The target was a YugN-like protein from Oceanobacillus.

Target sequence: MISLDTNMPGKQGFFGKLKPHLKELGFTIDRNKDGHHAYFNGLLTSQGGKKLYLRLPFQVIQKESDQPSDQIEFGAPVLINQAPLSNLIPTQKSQQQQEEHNWKRAGEQAVQQILNHIDNNL

Starting minibinder sequence: SEEEELAAYDRTLAEIVEGKLPPFAAWFSGYLMIKAIKDPANRRELRRLAEKHKRLARKSRVLTRFFLDVLRFIDAN

Modelled complex:
């Protein structure tokens, strides 16, 4: 898990306004069982059997009688690397740190472009 | 090698155009390529690949926007 340093944490909006735009970008929505925590999830790559996801966590801060009127607040975006066999193969530490740094920077740029895309609804 | 990176990028962009990857993945991949590709001839090829796939995706407003921003990043770096 790589945490991204962006200005997304604390941004708020209405779920019904935000959802269509993020789904247009290709995000899906996953919810935690508590009904108040969820995230937008998007696949970035699956080449070479490696899957890297961008997750945009959010929580409901004002529940309404209908879900589209719910007010949500974003948390800190994260990259999720699901490459289980790579954890068993020795890798040079400096090469791994450089690759994760490059992913972190690329992820932060992608989040900035996502924010630009949804800016009218925040 | 840079040539292998360019071939992987070409495949990634094709997957985005085909709907196998989400449109915003074009950003992420483009930013990684700016870091990986230093040779000027390969930077021209990088730009050409982004232009090629933008043309293939010209009917998608969302993809066109994401490819335009990739091209802006390439031109700025």
């Amino acid at each position: 898990m790589i945490s991204l340093d962006t200005n997304m944490p604390g941004k708020q909006g209405f779920f019904g306004k935000l959802k269509p735009h993020l789904k247009e970008l290709g995000f899906t929505i996953d919810r935690n069982k508590d009904g108040h925590h969820a995230y937008f999830n998007g696949l970035l790559t699956s080449q070479g059997g490696k899957k890297l996801y961008l997750r945009l966590p959010f929580q409901v801060i004002q529940k309404e009688s209908d879900q589209p009127s719910d007010q949500i607040e974003f948390g800190a975006p994260v990259l999720i690397n699901q490459a289980p066999l790579s954890n068993l193969i020795p890798t040079q530490k400096s090469q791994q740190q450089q690759e994760e740094h490059n992913w972190k920077r690329a992820g932060e740029q992608a989040v900035q472009q996502i924010l630009n895309h949804i800016d009218n609804n925040l | 090698s840079e040539e292998e990176e360019l071939a992987a990028y070409d495949r990634t962009l094709a997957e985005i155009v085909e709907g196998k990857l989400p449109p915003f993945a074009a950003w992420f991949s483009g930013y990684l390529m700016i870091k990986a590709i230093k040779d000027p001839a390969n930077r021209r090829e990088l730009r050409r690949l982004a232009e090629k796939h933008k043309r293939l995706a010209r009917k998608s407003r969302v993809l066109t926007r994401f490819f335009l921003d990739v091209l802006r990043f390439i031109d700025a770096n």

Nothing here was measured in the lab; the structures and the effects on binding are all computational predictions.

The first design made two mutations in the binder's second helix, F24V and Y31A. Phe24 had rested against the target's Phe27, Gly42, Leu44 and Leu54, and Tyr31 against its Arg105, Ala106 and Gln109. Computed binding went up sharply, and this design became the incumbent, the best so far and the base for further mutations. Val24 touched the target's Phe27, Leu44 and Ile114 and formed a backbone-to-backbone hydrogen bond with its Leu25, while Ala31 kept the contacts with Ala106 and Gln109. Elsewhere, binder Arg65 gained a salt bridge to target Glu24, and binder Phe66 reached Glu24 and His117. The smaller side chains may have let the helix settle closer, though neither mutation can be credited alone.

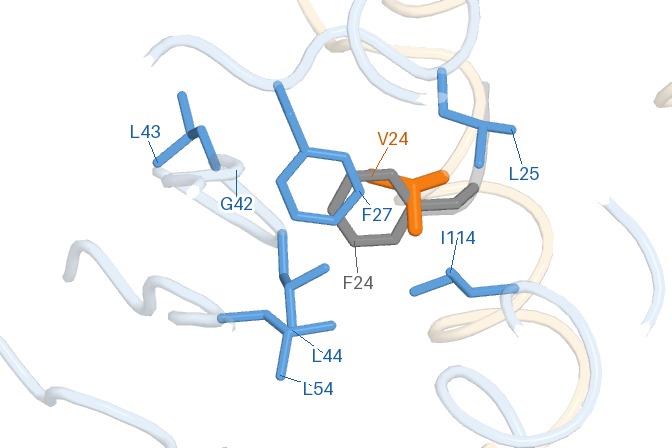
F24V among target residues including Leu25, Phe27, Leu44 and Ile114, with the old side chain in gray, the new one in orange and the target's residues in blue. Each close-up shows one of several predicted models, with close polar atoms joined by dashes; some don't hold up in repeat predictions, and the text doesn't count them.

The next design paired A31Y with F73H, in the fourth helix. Both old residues had touched target Gln109, and Ala31 also met Ala106. The pair was predicted to diminish binding, so the incumbent stayed. Tyr31 regained target Arg105, and His73 hydrogen-bonded to Gln109. However, binder Trp27 lost target His117, and binder Arg65 and Phe66 both let go of Glu24. These losses suggest that the new contacts came at the expense of the wider fit.

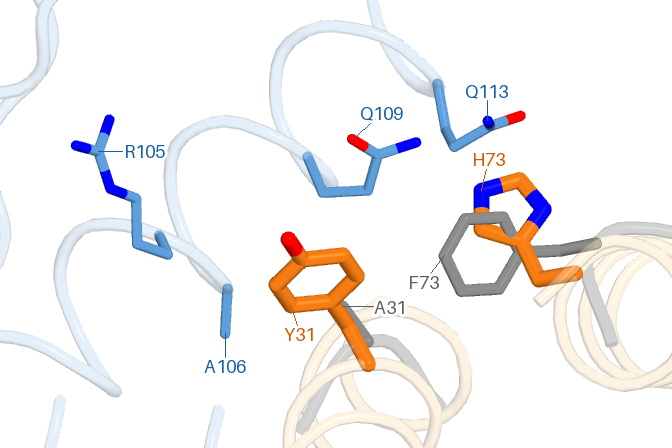
A31Y and F73H beside target Arg105, Ala106, Gln109 and Gln113.

L21K changed a residue in the loop before the binder's second helix, where leucine had leaned on target Leu43. It was predicted to destabilize the complex considerably and was dropped. Lys21 found no lasting contact with the target, although binder Arg65 gained a hydrogen bond to target His117. A charged side chain probably preferred water to the nonpolar strand residue that leucine had covered.

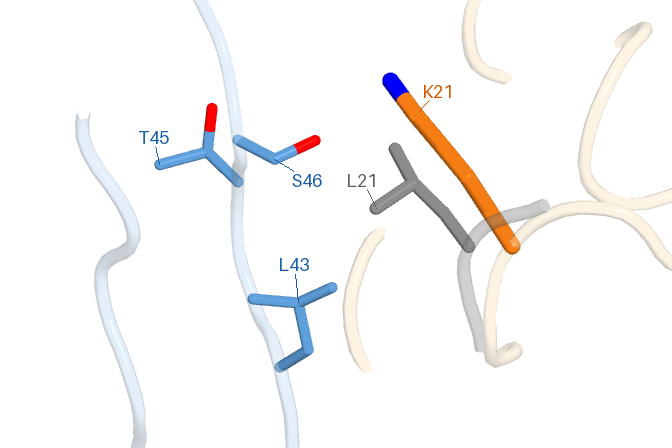
L21K next to target Leu43, Thr45 and Ser46.

A25Y and F73Y put tyrosines into the second and fourth helices, where Ala25 had touched target Leu44 and Phe73 target Gln109. Computed binding fell steeply, and neither mutation was kept. The binder could not be placed reliably, so there were no new contacts to read. One possibility is that tyrosine was too large for the space alanine occupied beside Leu44, but F73Y may have contributed too.

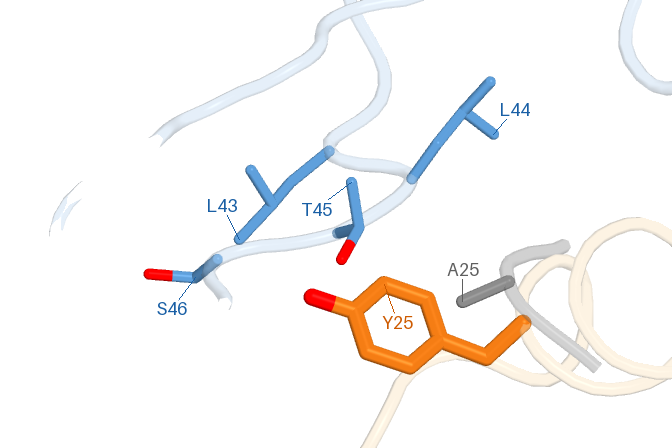
A25Y alongside the target strand from Leu43 to Ser46.

Then came K35Q, in the second helix, together with F73M. Lys35 had no consistent partner on the target, while Phe73 lay against target Gln109. The combination was predicted to boost binding and became the incumbent. Gln35 hydrogen-bonded to the backbone of target Asn102 and rested against Arg105, whereas Met73 only grazed target Gln113. Trading a positive charge near an arginine for a neutral hydrogen-bonding group is a plausible explanation, although the methionine's share could not be separated out.

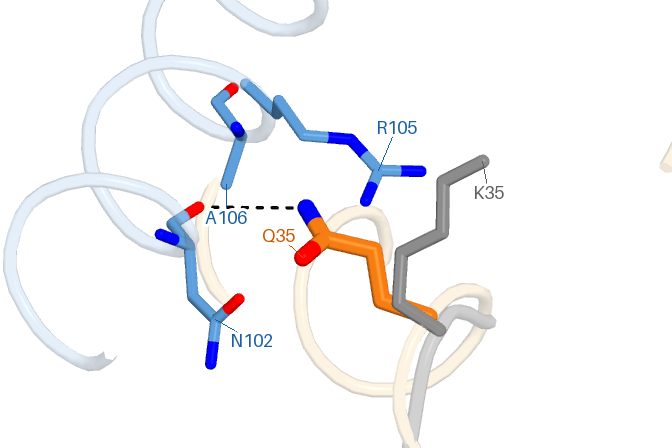
K35Q with target Asn102, Arg105 and Ala106.

V24P and W27F both altered the early part of the second helix. Val24 had made the backbone hydrogen bond to target Leu25 and touched Phe27, Leu44 and Ile114; binder Trp27 had met the target's Leu25, Gln113, Ile114 and His117. This design was predicted to diminish binding greatly and was set aside. Pro24 touched target Leu25 and Phe27 without the hydrogen bond, and the binder's new Phe27 exchanged Leu25 for Ala110. Binder Thr12, Pro22 and Phe66 also lost contacts. Proline has no backbone NH to donate, which could explain the missing bond, though the smaller ring at position 27 may also have mattered.

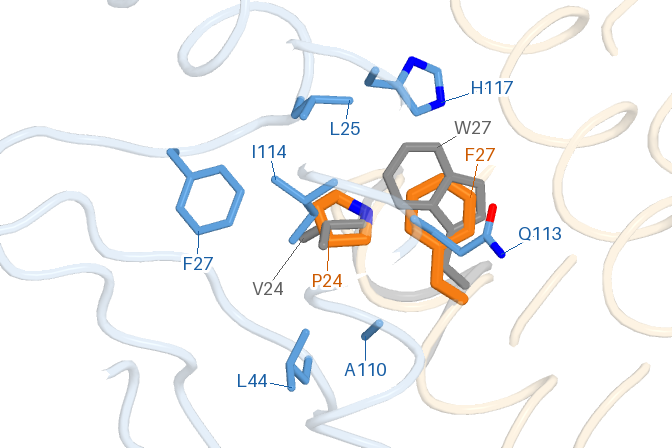
V24P and W27F amid target residues including Leu25, Phe27, Ala110, Ile114 and His117.

Another design combined L21E with A31Y, replacing the leucine on target Leu43 and the alanine on target Ala106 and Gln109. Computed binding went down by a wide margin, leaving the incumbent in place. Glu21 held no stable contact, and Tyr31 again reached target Arg105. The hydrogen bonds from binder Thr12 to target Gln47 and from binder Gln35 to target Asn102 disappeared, as did Trp27's contact with target His117. Charge of either sign seemed unsuited to position 21, and the tyrosine may have added to the cost.

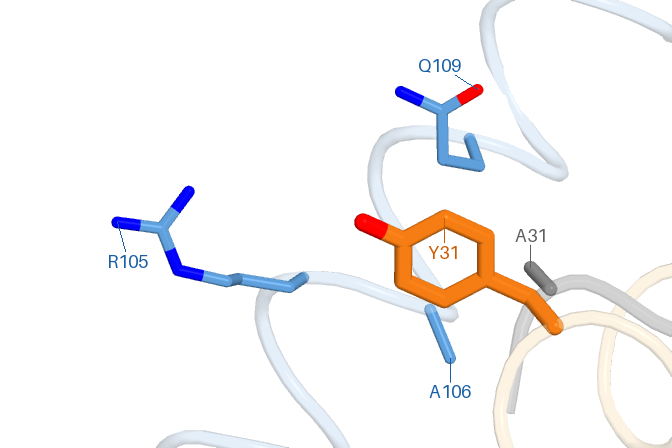
A31Y facing target Arg105, Ala106 and Gln109.

V24R and Q35H changed two residues that hydrogen-bonded to the target's backbone, Val24 at Leu25 and Gln35 at Asn102. Together they were predicted to destabilize the complex severely, and both were discarded. No trustworthy binding arrangement emerged. Arginine would have brought a long, charged side chain among the target's nonpolar Phe27, Leu44 and Ile114, which seems the likelier difficulty, but the histidine was never tested alone.

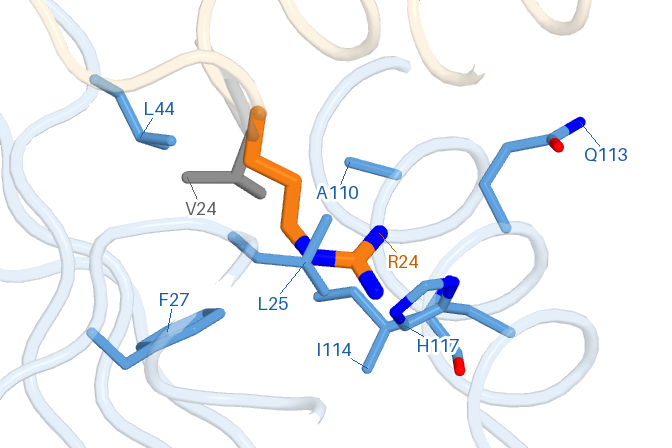
V24R laid onto the earlier design's pose, near target Leu25, Phe27, Leu44 and Ile114.

F66V shortened a fourth-helix side chain that had touched the target's Glu24, Leu25 and His117. Computed binding went up, making this the new incumbent. Val66 only brushed Leu25, while binder Trp27 picked up target Ala110. Removing the ring may have given the tryptophan room to sit better against the target helix. Evidently a residue could touch the target in several places and still be predicted to hinder binding.

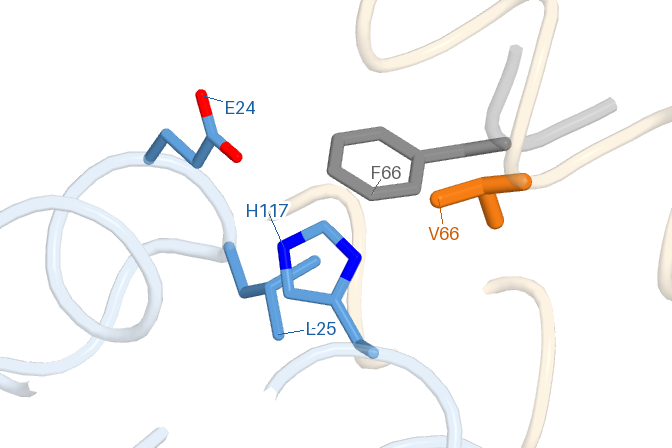
F66V opposite target Glu24, Leu25 and His117.

A31V modestly enlarged the alanine lying against target Ala106 and Gln109. Predicted binding was essentially unchanged, so the incumbent kept its alanine. Val31 touched the same two residues. The site apparently had room for a small branched side chain but offered nothing extra for it.

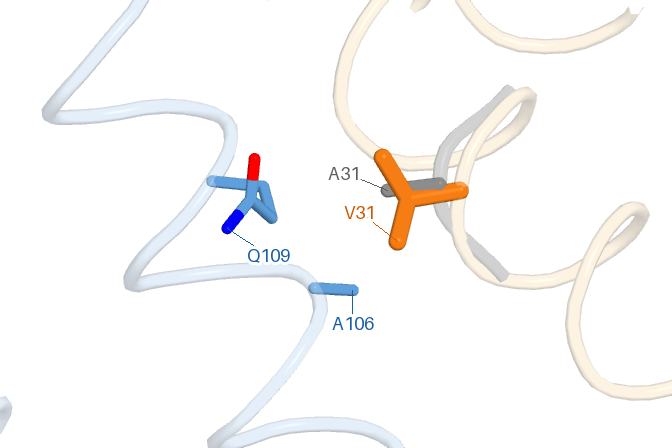
A31V beside target Ala106 and Gln109.

L21F placed an aromatic ring in the loop, where the incumbent's leucine touched target Leu43 and Thr45. Computed binding held about level, and leucine was retained. Phe21 kept both contacts and added target Ser46, while binder Phe28 lost Thr45. Set beside the charged variants, this suggested that nonpolar character mattered more here than exact shape.

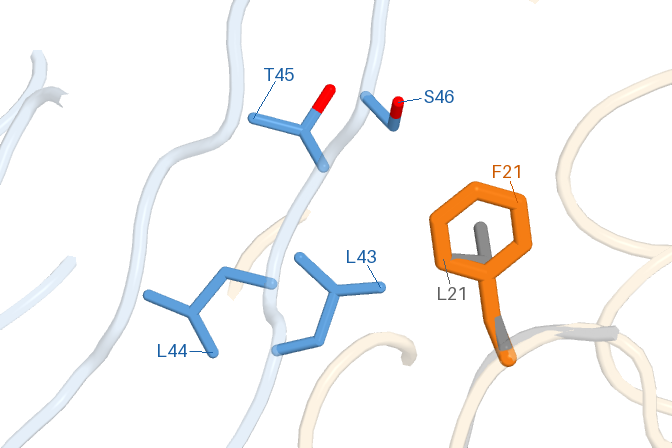
L21F along target Leu43, Leu44, Thr45 and Ser46.

F28R changed the middle of the second helix. Phe28 had nestled between the target's strand residues Leu44, Thr45 and Leu52 and its helix residues Trp103, Ala106 and Gly107. The mutation was predicted to diminish binding drastically and was not carried forward. The modelled binder no longer had a dependable position on the target. Most likely, arginine could neither fill this largely nonpolar hollow as the ring had nor find a partner for its charge.

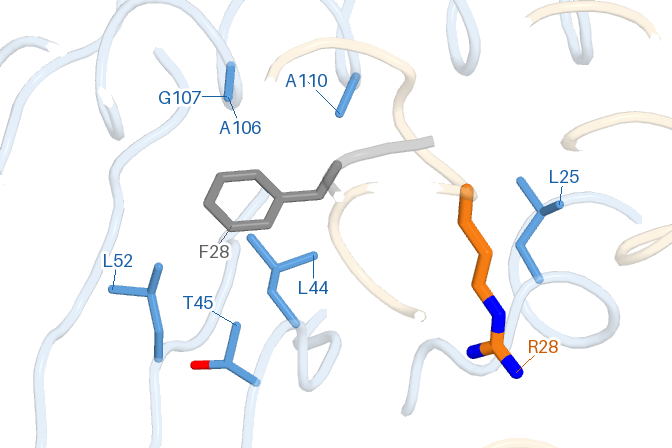
F28R laid onto the earlier design's pose, among target residues including Leu44, Leu52, Ala106 and Gly107.

A25R and F28N were tried together, replacing the alanine on target Leu44 and the ring that spanned Leu44, Leu52, Trp103 and their neighbours. Computed binding dropped a long way, and the incumbent stood. The predicted placement was too uncertain to yield contacts. Polar groups on successive helical turns probably spoiled the hydrophobic face that covered Leu44, though their separate effects remained unknown.

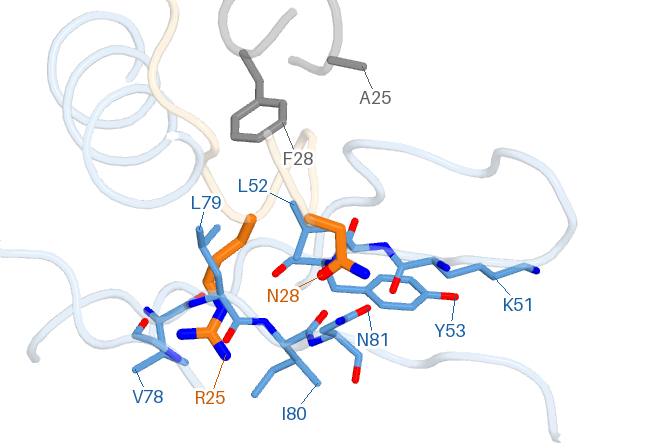
A25R and F28N laid onto the earlier design's pose, with target residues including Lys51, Leu52, Tyr53 and Val78 to Asn81.

P22M and P23M exchanged the two prolines where the binder's loop entered the second helix. Pro22 had touched target Gly26 and Leu43, and Pro23 target Leu25. The pair was predicted to destabilize the complex markedly, so the prolines stayed. With no reliable bound structure, contacts could not explain the result. Since methionine is also nonpolar, the prolines' rigidity or compact shape may have been what this junction needed.

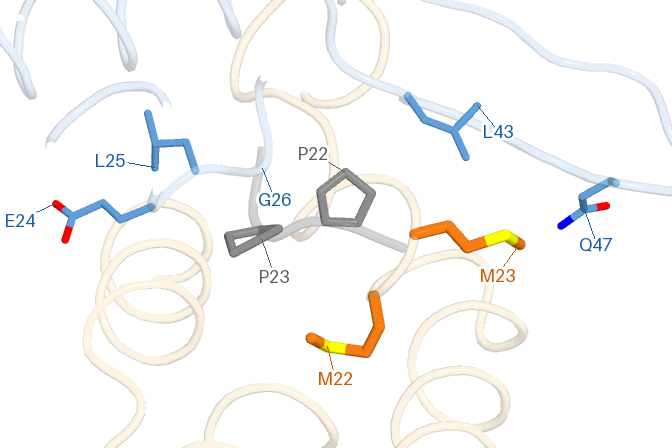
P22M and P23M laid onto the earlier design's pose, near target Glu24, Leu25, Gly26, Leu43 and Gln47.

L32K altered a second-helix leucine that lay against target Asn102, Trp103 and Ala106. Computed binding went down heavily, and the mutation was left behind. Lys32 still touched Trp103 and Ala106, but the binder shifted. Its Gln35 lost the hydrogen bond to Asn102, its Pro23 came off target Leu25, and its Phe28 traded target Thr45 for Ala110. Accommodating a charge on this nonpolar patch may have displaced the whole helix.

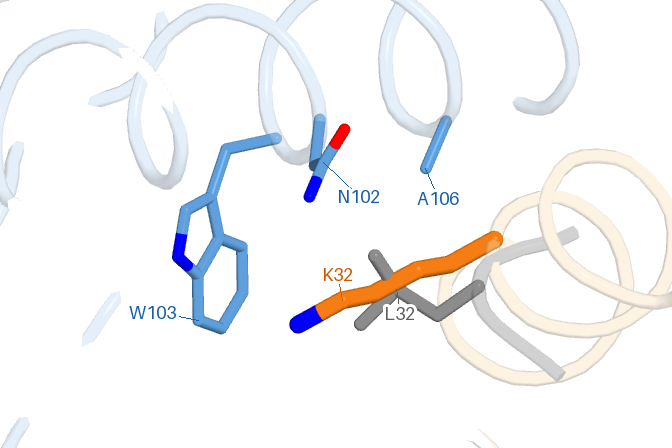
L32K against target Asn102, Trp103 and Ala106.

L21I was combined with Q35R. Leu21 had touched target Leu43 and Thr45, while Gln35 had bonded to the backbone of target Asn102 and rested against it and Arg105. Predicted binding stayed about the same, and the incumbent was kept. Ile21 made only glancing contact with Leu43, and binder Phe28 lost Thr45, but Arg35 hydrogen-bonded to target His101 and Asn102 and still met Arg105. The gains and losses may have cancelled, or both mutations may have been nearly neutral.

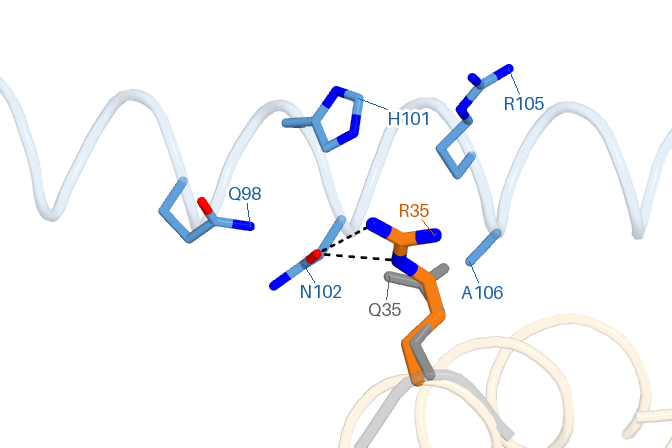
Q35R with target Gln98, His101, Asn102, Arg105 and Ala106.

The best design overall was therefore the one carrying F24V, Y31A, K35Q, F66V and F73M. It was predicted to bind far better than the starting design, and its interface was modelled with confidence.

Its sequence: SEEEELAAYDRTLAEIVEGKLPPVAAWFSGALMIQAIKDPANRRELRRLAEKHKRLARKSRVLTRVFLDVLRMIDAN

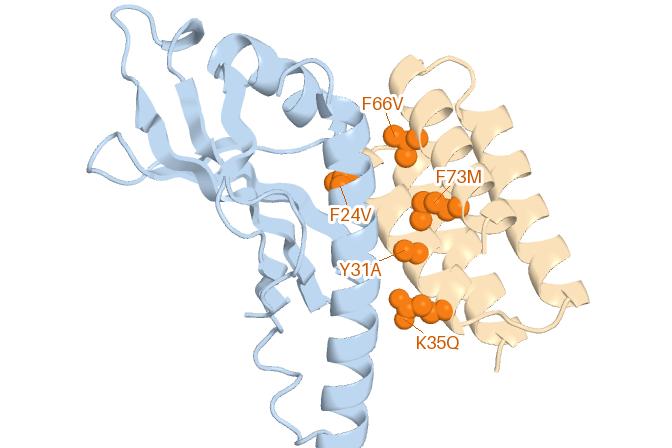
The whole final complex, with the target in pale blue, the binder in pale orange and the side chains that differ from the start as orange spheres.

Against this target, the predictions favored a binder whose second helix presented a mostly nonpolar face. Phe28 sat between the target's strands and helix, Leu32 covered target Trp103, and Trp27 lay along the target helix from Ala110 to His117. Around these, the preferred residues were compact: valine at 24, with its backbone bonded to target Leu25, alanine at 25, and alanine or valine at 31. Leading into the helix, the predictions favored leucine or phenylalanine at 21, over target Leu43, and prolines at 22 and 23. Toward the edges, they favored a hydrogen-bonding residue at 35, glutamine or perhaps arginine, along with valine at 66 and methionine at 73.

The clearest thing to avoid was charge on the binder's nonpolar contacts, since lysine at 21 or 32 and arginine at 28 each sharply lowered computed binding on its own. Paired mutations argued, less directly, against proline, arginine or phenylalanine at 24, large residues at 25, tyrosine at 31, and replacing both prolines. Overall, the predictions favored a snug hydrophobic helix with polar side chains at its margin over larger residues that merely touched more of the target.